# Designing a minibinder against the UPF0201 protein TCELL_0077

The target was TCELL_0077, a UPF0201 family protein from the Desulfurococcaceae, and the site was an exposed edge of its β-sheet. The structures and binding effects described here, however plausible, are computed predictions rather than measurements.

Target sequence, possibly a single domain: MPRVTVEAEVRPTESVEKVKRAVQNFFAGDLLVLEVREGWFIVRGVSDSIESLRALRDRARAEGIEPALRSYLVKNRRGNTTSLMLHKQAAYVGRISLIDTPKESPLGPITITIEGDDLDQSIDYLTSS

Starting binder, 63 residues: MKRYRAIARREGRSVRLRVIDLDDPSRTRNVELDGNPSLEEIGRRLRRMAIGDPDAEIEIVEE

Folding the sequences together gives this model.
């Protein structure tokens, strides 16, 4: 059973609600807003179902990028874990923009981590046509 | 086993929580949850998403 974790920083110049919306465009699950210091937050969510990323799968199909997403997730695999980083502004408008370093997203990325013994099935789910 | 007290204030469509580490009160954290979850669900979300310890003992007190 996979564990899906999503995190995104909310910088002091950002709206918590807008960052939550960007996350919710791709993650269906309960969210928590954690204050790490005055004016600086993290939006975090955890789900025990790969179905929480159904919108991500559907968008990847719509953009025709399933092979690229699969290669990306395989490349990032470490044991029973893989991850992806999304450009936050692109995510806010519902578009997938996979990035390799956090700095490619000026106000930090949305990071999605997928962990589990059945990781291949989770990758297949997200990248199927 | 860590012990916490979460002081909850329900604010319509969200719950604001002050999460106090009873073994180190200087490590108090502010957390906000969406919706109107039950006390049991608040505890579950805090253990999984804020504290990161499934065995944490949390006393929830509503304001």
């Amino acid at each position: 059973m996979p564990r899906v974790t999503v995190e995104a920083e909310v910088r002091p110049t950002e709206s918590v609600e807008k960052v939550k919306r960007a996350v919710q465009n791709f993650f269906a699950g309960d969210l928590l807003v954690l204050e790490v210091r005055e004016g600086w937050f993290i939006v975090r969510g955890v789900s025990d179902s790969i179905e929480s990323l159904r919108a991500l799968r559907d968008r990847a199909r719509a953009e025709g990028i399933e092979p690229a997403l699969r290669s990306y997730l395989v490349k990032n695999r470490r044991g029973n874990t893989t991850s992806l980083m999304l450009h936050k502004q692109a995510a806010y408008v519902g578009r997938i923009s996979l990035i390799d370093t956090p700095k490619e997203s000026p106000l930090g990325p949305i990071t999605i981590t997928i962990e589990g013994d059945d990781l291949d099935q989770s990758i297949d789910y997200l990248t199927s046509s | 086993m860590k012990r916490y007290r979460a002081i909850a204030r329900r604010e319509g469509r969200s719950v604001r929580l002050r999460v106090i580490d009873l073994d180190d009160p200087s490590r108090t954290r502010n957390v906000e949850l969406d919706g109107n979850p039950s006390l049991e669900e608040i505890g579950r979300r805090l253990r999984r998403m804020a504290i990161g310890d499934p065995d944490a003992e949390i006393e929830i007190v509503e304001e």

The binder began with its third strand paired against target V33 and E35, while its helix lay across target D30, L32 and V46. In each round, a script mutated the best binder so far, called the working design.

## Round 1: T28V, V31A, D34Q

Binder T28, in a loop, had no steady target contact. On the strand, V31 rested on target L32 and D34 formed a salt bridge with target K20.

The variant was predicted to perform worse than the starting design. V28 remained unengaged, A31 still touched target L32, and Q34 hydrogen-bonded to target Q24. Losing the salt bridge may have hurt in this pose.

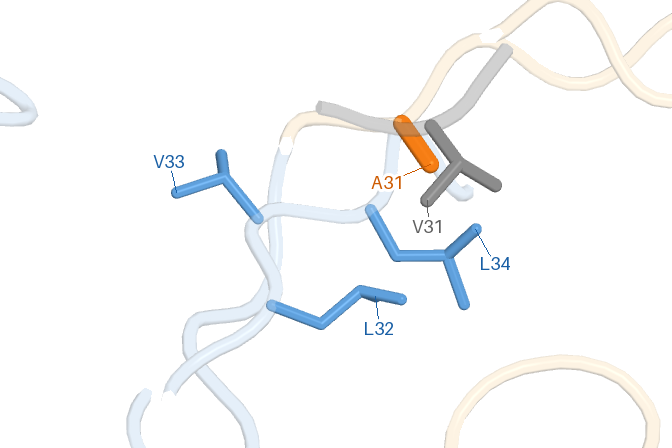
V31A near target L32, V33 and L34, with the old side chain gray, the new one orange and target residues blue. Throughout, dashed lines are the polar contacts of just the one model drawn; the text goes by what most predictions agree on, which may be fewer bonds.

## Round 2: R45A, R48H

Both arginines sat on the binder's helix, R45 forming a salt bridge with target D30 and R48 with target D48.

Following these mutations, the modelled complex showed greatly impaired binding. No reliable pose emerged, plausibly because both acidic target residues had lost their positive partners.

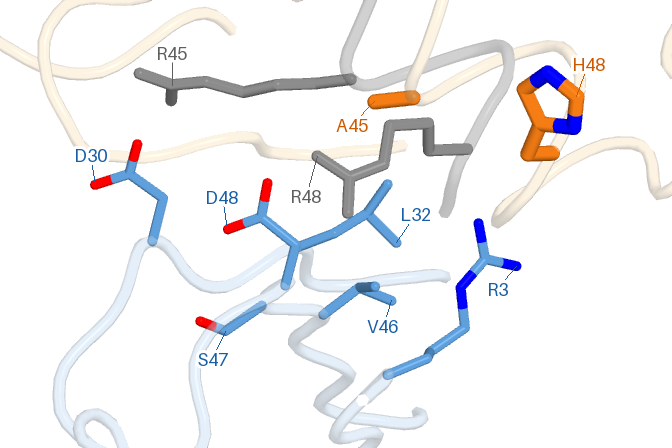
R45A and R48H near target D30, V46 and D48.

## Round 3: T28V, R29M, E32T

Binder T28 was unengaged, R29 lay against target L34 close to the positive target R44, and E32 paired with target V33 through the backbone.

The predicted effect on affinity was strongly beneficial, and this became the working design. M29 kept the hydrophobic contact without the charge repulsion, while T32, a good strand former, kept the pairing. Either could have helped; V28 still made no steady contact.

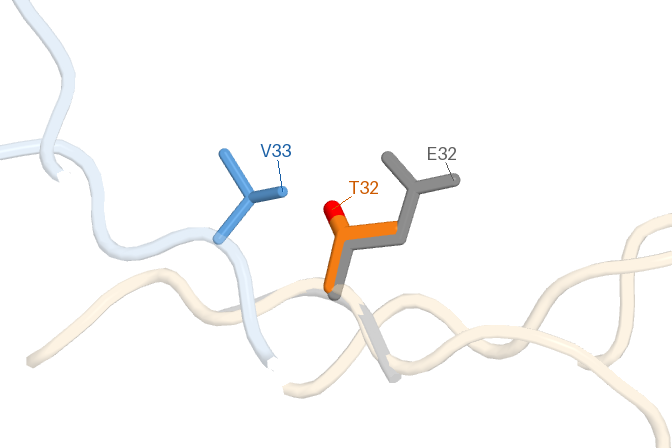
E32T beside target V33.

## Round 4: T32G, L33W

On the binder's strand, T32 paired with target V33 and L33 leaned on target L32.

The model indicated a probable impairment. Both contacts survived, but binder M49 lost touch with target D30. Flexible glycine may have loosened the strand, or tryptophan may have crowded the helix.

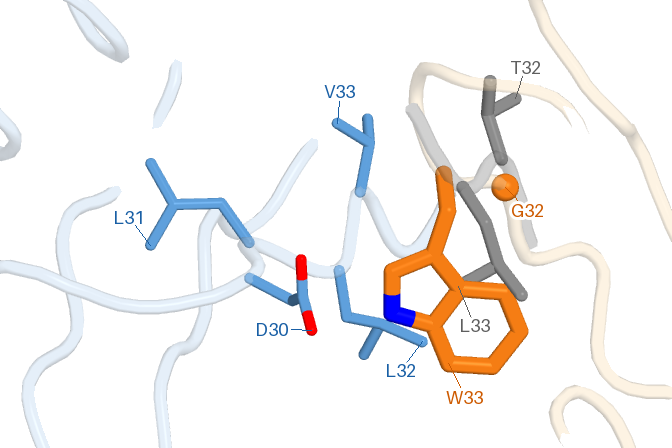
T32G and L33W near target D30, L31, L32 and V33.

## Round 5: T32F, L33W, A50W

Binder T32 paired with target V33, L33 touched target L32, and the helix residue A50 only grazed target L32 and R44.

Predicted binding went sharply downward. The variant found no dependable pose, perhaps because three aromatic side chains were too bulky here.

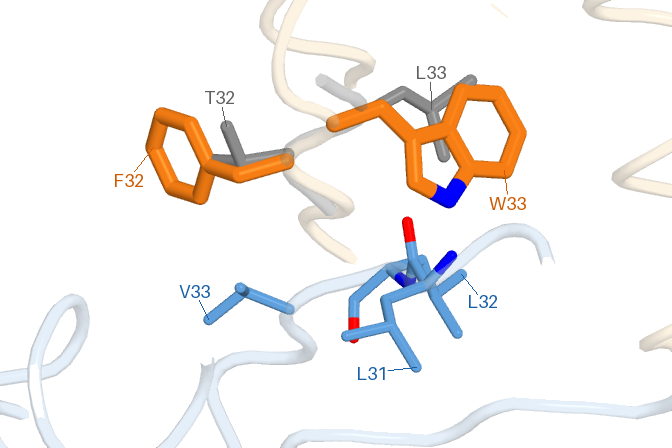
T32F and L33W overlaid on the earlier pose, near target L31, L32 and V33.

## Round 6: V15I, N30D, M49L

Binder V15, on the second strand, had no steady target contact. N30 paired with target E35, and the helix residue M49 nestled among target D30, L32, G45 and V46.

The prediction placed this variant far below the working design. L49 added contact with target L31, and I15 stayed unengaged. The likeliest culprit was binder D30, which put a negative charge beside target E35.

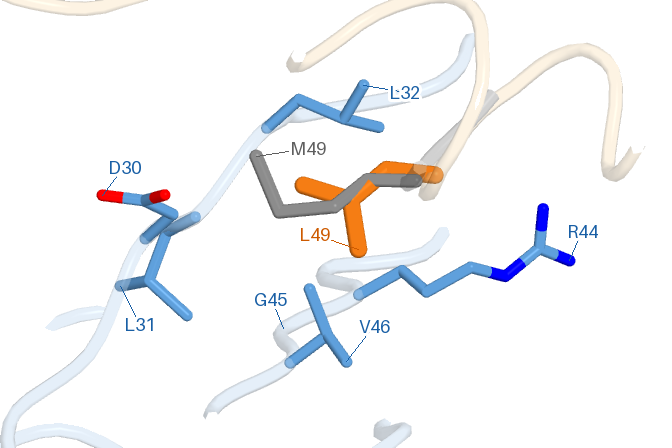
M49L among target D30, L31, L32, R44, G45 and V46.

## Round 7: N30F, V31L, R48Q

Binder N30 paired with target E35, V31 rested on target L32, and R48 bridged to target D48.

This variant was expected to perform far worse than the working design. It had no credible pose, so extra bulk on the strand and the loss of the helix charge were both possible causes.

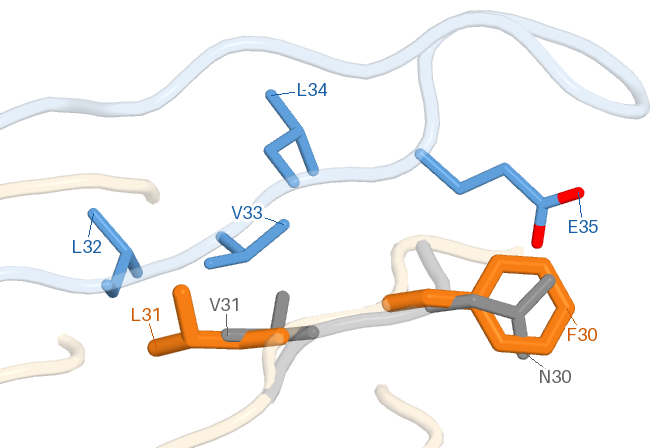
N30F and V31L overlaid on the earlier pose, near target L32, V33, L34 and E35.

## Round 8: V31Y, T32I, R45V

Binder V31 touched target L32, T32 paired with target V33, and R45 bridged to target D30.

The computed complex showed much weaker binding. Y31 also reached target L34 and I32 kept the pairing, but V45 hardly met the target. The extra packing apparently could not replace the salt bridge.

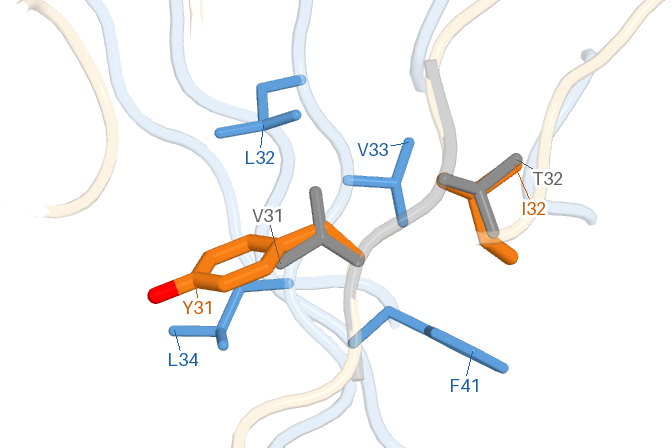
V31Y and T32I near target L32, V33, L34 and F41.

## Round 9: D34K, E41R

Binder D34 bridged to target K20, while E41, on the helix, sat near the similarly charged target D30.

The expected effect on affinity was severely detrimental. Neither new residue found a steady partner, and binder T32 lost its pairing with target V33. Replacing attraction to target K20 with a like charge may have unsettled the strand.

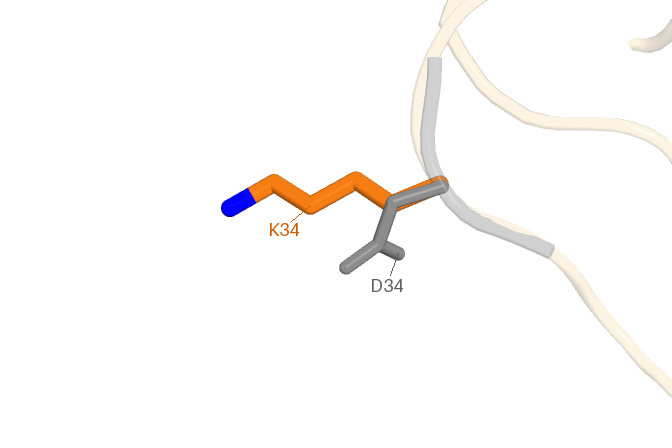
D34K with the old binder overlaid on the new pose, and no target residue close enough to draw.

## Round 10: V31M, D34V, M49F

Binder V31 touched target L32, D34 bridged to target K20, and M49 filled the patch around target L32 and V46.

Modelling pointed to a large impairment, with no trustworthy pose. A rigid ring may have fitted that patch poorly, though the longer side chain at binder position 31 and the lost charge were also suspects.

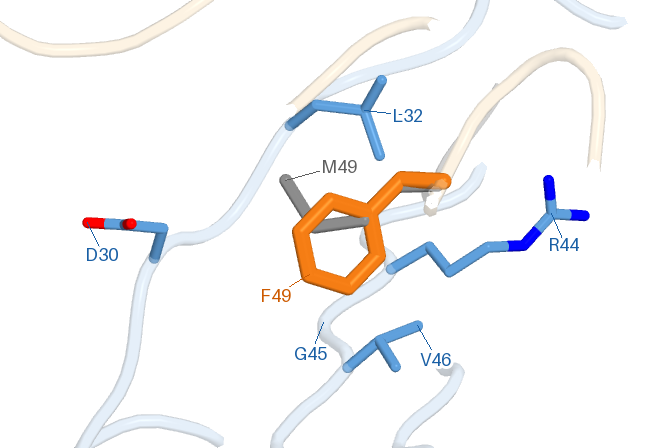
M49F overlaid on the earlier pose, among target D30, L32, R44, G45 and V46.

## Round 11: R48Q, A50F

On the binder's helix, R48 bridged to target D48 and A50 brushed target L32 and R44.

Predicted binding moved downward. F50 packed against target L32 and L34, while Q48 touched target V46 and hydrogen-bonded to the backbone at target R3. These gains seemingly did not repay the lost salt bridge.

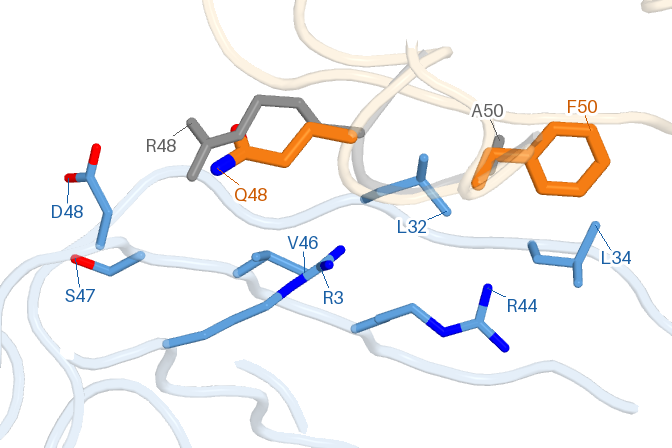
R48Q and A50F near target R3, L32, L34, V46 and D48.

## Round 12: V31A, M49L, I51K

Binder V31 rested on target L32, M49 occupied the patch beside it, and I51, in the loop after the helix, had no steady contact.

The prediction put this variant above the working design, which it replaced. A31 kept its contact, L49 added target L31, and K51 lay against target R44 despite their like charges.

The pose also shifted, sliding the strand by two residues: binder V28 now paired with target E35, N30 with target V33, and T32 with target L31. The smaller alanine may have allowed this, although V31A and M49L had each appeared in a losing variant, so the combination seemed to matter.

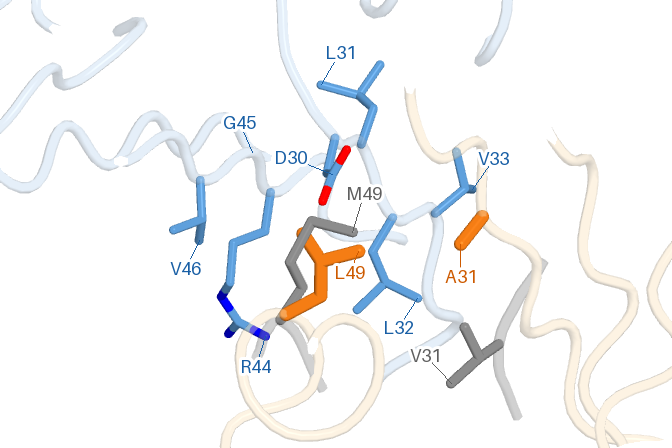
M49L and V31A near target D30, L31, L32, V33 and V46.

## Round 13: V28N, N30G, R45H

Binder V28 paired with target E35 and touched target F41, N30 paired with target V33, and R45 bridged to target D30.

The variant was predicted to perform far worse than the working design, and no reliable pose formed. A floppier strand and a weakened charge pair could both have contributed.

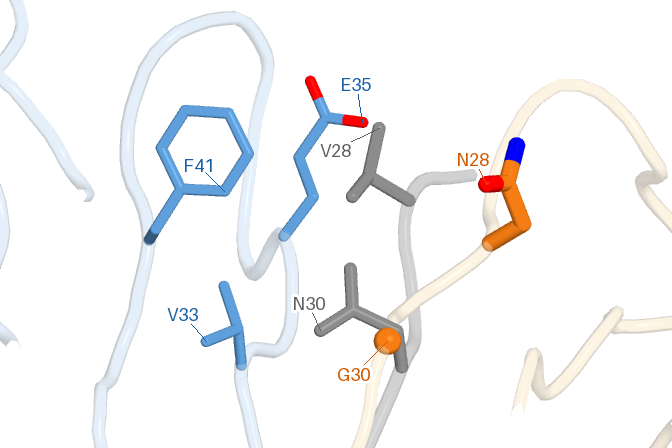
V28N and N30G overlaid on the earlier pose, near target V33, E35 and F41.

## Round 14: V28S, N30V, T32E

Binder V28, N30 and T32 paired with target E35, V33 and L31, respectively.

After these mutations, the modelled complex showed impaired binding. All three pairings held, but S28 no longer packed against target E35 and F41, and binder R27 lost target L34. Serine was perhaps too small to hold this end down.

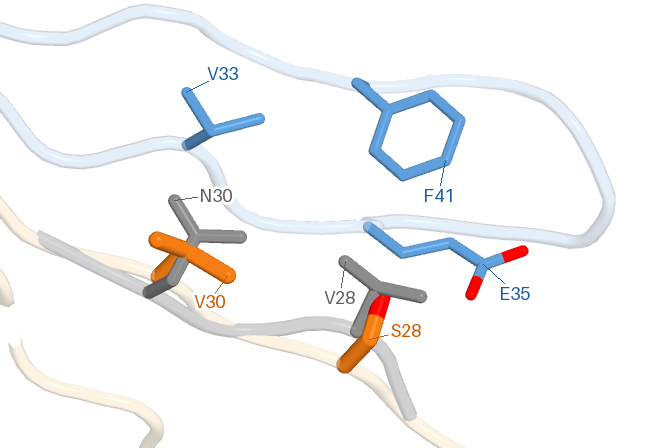
V28S and N30V near target V33, E35 and F41.

## Round 15: D34Q, A50L

Binder D34 now touched target G29 and made a backbone hydrogen bond with target D30, whose charge it shared. Binder A50 made one with target R44.

The computed effect on affinity was beneficial, and both mutations were carried forward. Q34 kept the contacts without the repulsion, L50 packed against target L32, and binder K51 gained a salt bridge with target E7. D34Q probably suited this pose better than that of round 1, where it had cost a salt bridge.

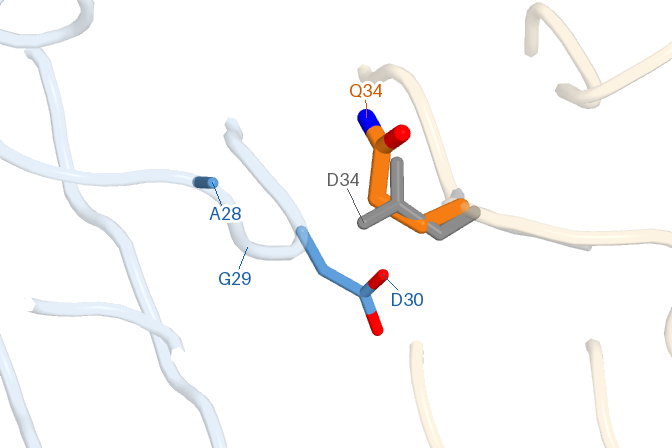
D34Q beside target A28, G29 and D30.

## Round 16: M29L, A31K, Q34A

Along the binder's strand, M29 touched target L34, A31 touched target L32, and Q34 met target G29 and D30.

The model indicated a severe impairment and gave no dependable pose. Forcing a long, charged lysine against target L32 was a plausible cause.

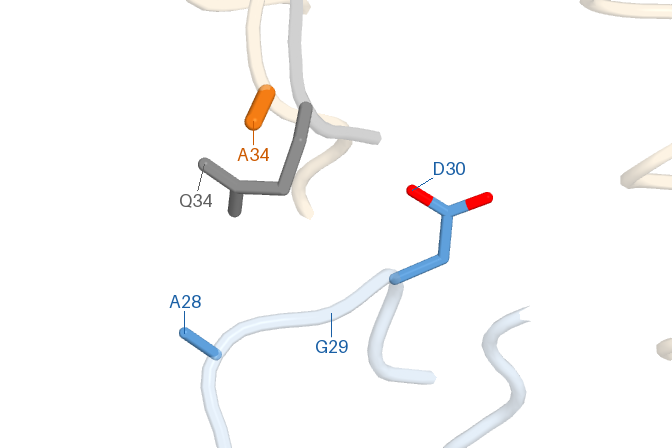
Q34A overlaid on the earlier pose, near target A28, G29 and D30.

## Round 17: R27Q, N30Y, R45Q

Binder R27, in the loop, touched target L34 and hydrogen-bonded to the backbone of target E35. N30 paired with target V33, and R45 bridged to target D30.

Expected binding went downward. Q27 preserved its contacts and Y30 added packing on target V33, but Q45 offered target D30 a neutral hydrogen bond, probably a weaker substitute for the salt bridge.

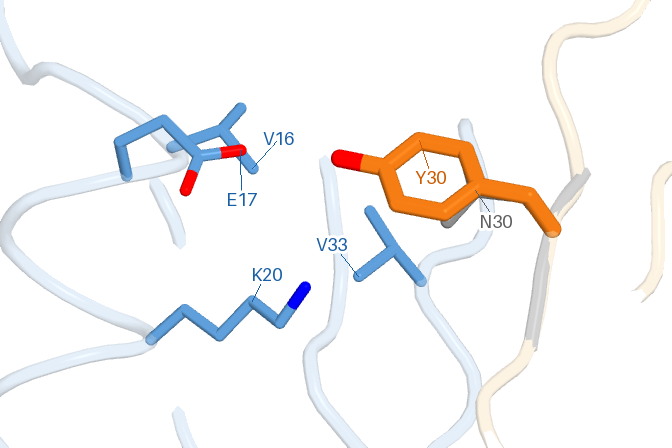
N30Y near target V16, E17, K20 and V33.

## Round 18: V28H, A31W, L49M

Binder V28 lay against target E35 and F41, while A31 and L49 both touched target L32.

The prediction placed this variant far below the working design, without a credible pose. Methionine had been tolerated at binder position 49 before, making the bulky W31 a likelier cause.

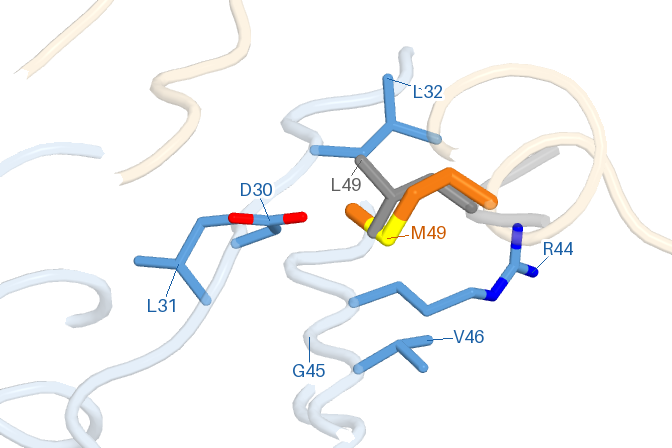
L49M overlaid on the earlier pose, among target D30, L31, L32, G45 and V46.

## Round 19: V28K, T32N, R48K

Binder V28 met target E35 and F41, T32 paired with target L31, and R48 bridged to target D30 and D48.

The variant was predicted to perform on par with the working design, which stayed in place. K28 still touched target F41, N32 kept the pairing, and K48 retained the bridge to target D48, though not D30. Preserving these main contacts may have been enough.

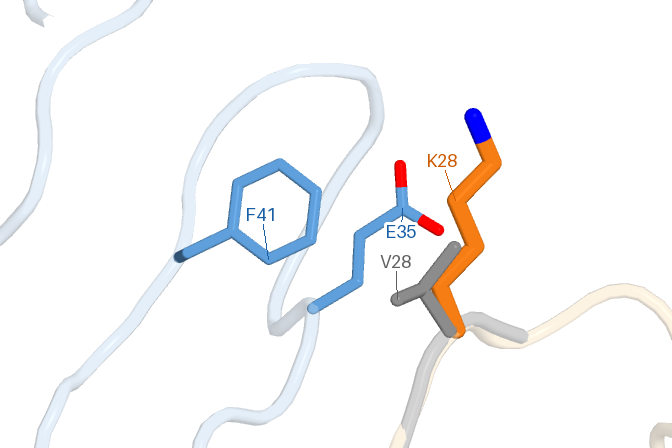
V28K beside target E35 and F41.

## What this target wants from a binder

The best design came from round 15, carrying T28V, R29M, V31A, E32T, D34Q, M49L, A50L and I51K. It had a confidently modelled interface and was predicted to bind far better than the start.

Final binder: MKRYRAIARREGRSVRLRVIDLDDPSRVMNATLQGNPSLEEIGRRLRRLLKGDPDAEIEIVEE

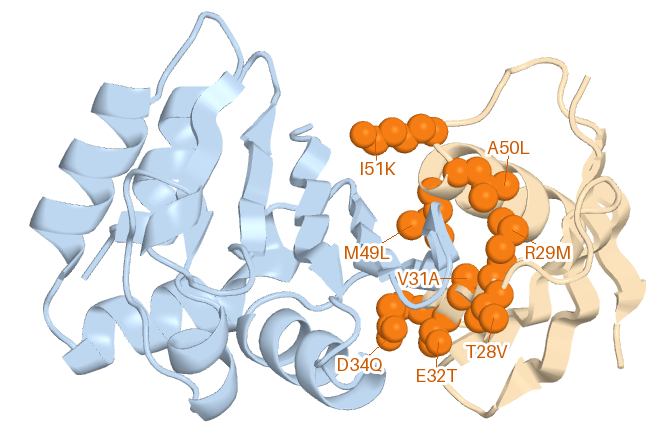
The final complex, with the target pale blue, the binder pale orange and the changed side chains as orange spheres.

Because mutations came in groups, individual preferences remained inferences. The predictions favored a strand pairing binder positions 28, 30 and 32 with target E35, V33 and L31. Position 28 suited a side chain able to reach target F41, such as valine or lysine, and every variant replacing binder N30 fared worse.

They also favored modest hydrophobic side chains over target L32 and L34: methionine at binder position 29, alanine at 31, and leucine at 49 and 50. Around that patch, they favored arginine at 45 for target D30, arginine or lysine at 48 for target D48, lysine at 51 for target E7, and neutral glutamine at 34 in the final pose.

The predictions argued against removing the positive charge at binder position 45 or 48, and against anything larger than valine at 31. Glycine in the pairing strand, aromatic residues at the interface and acidic side chains beside target D30 or E35 also looked best avoided.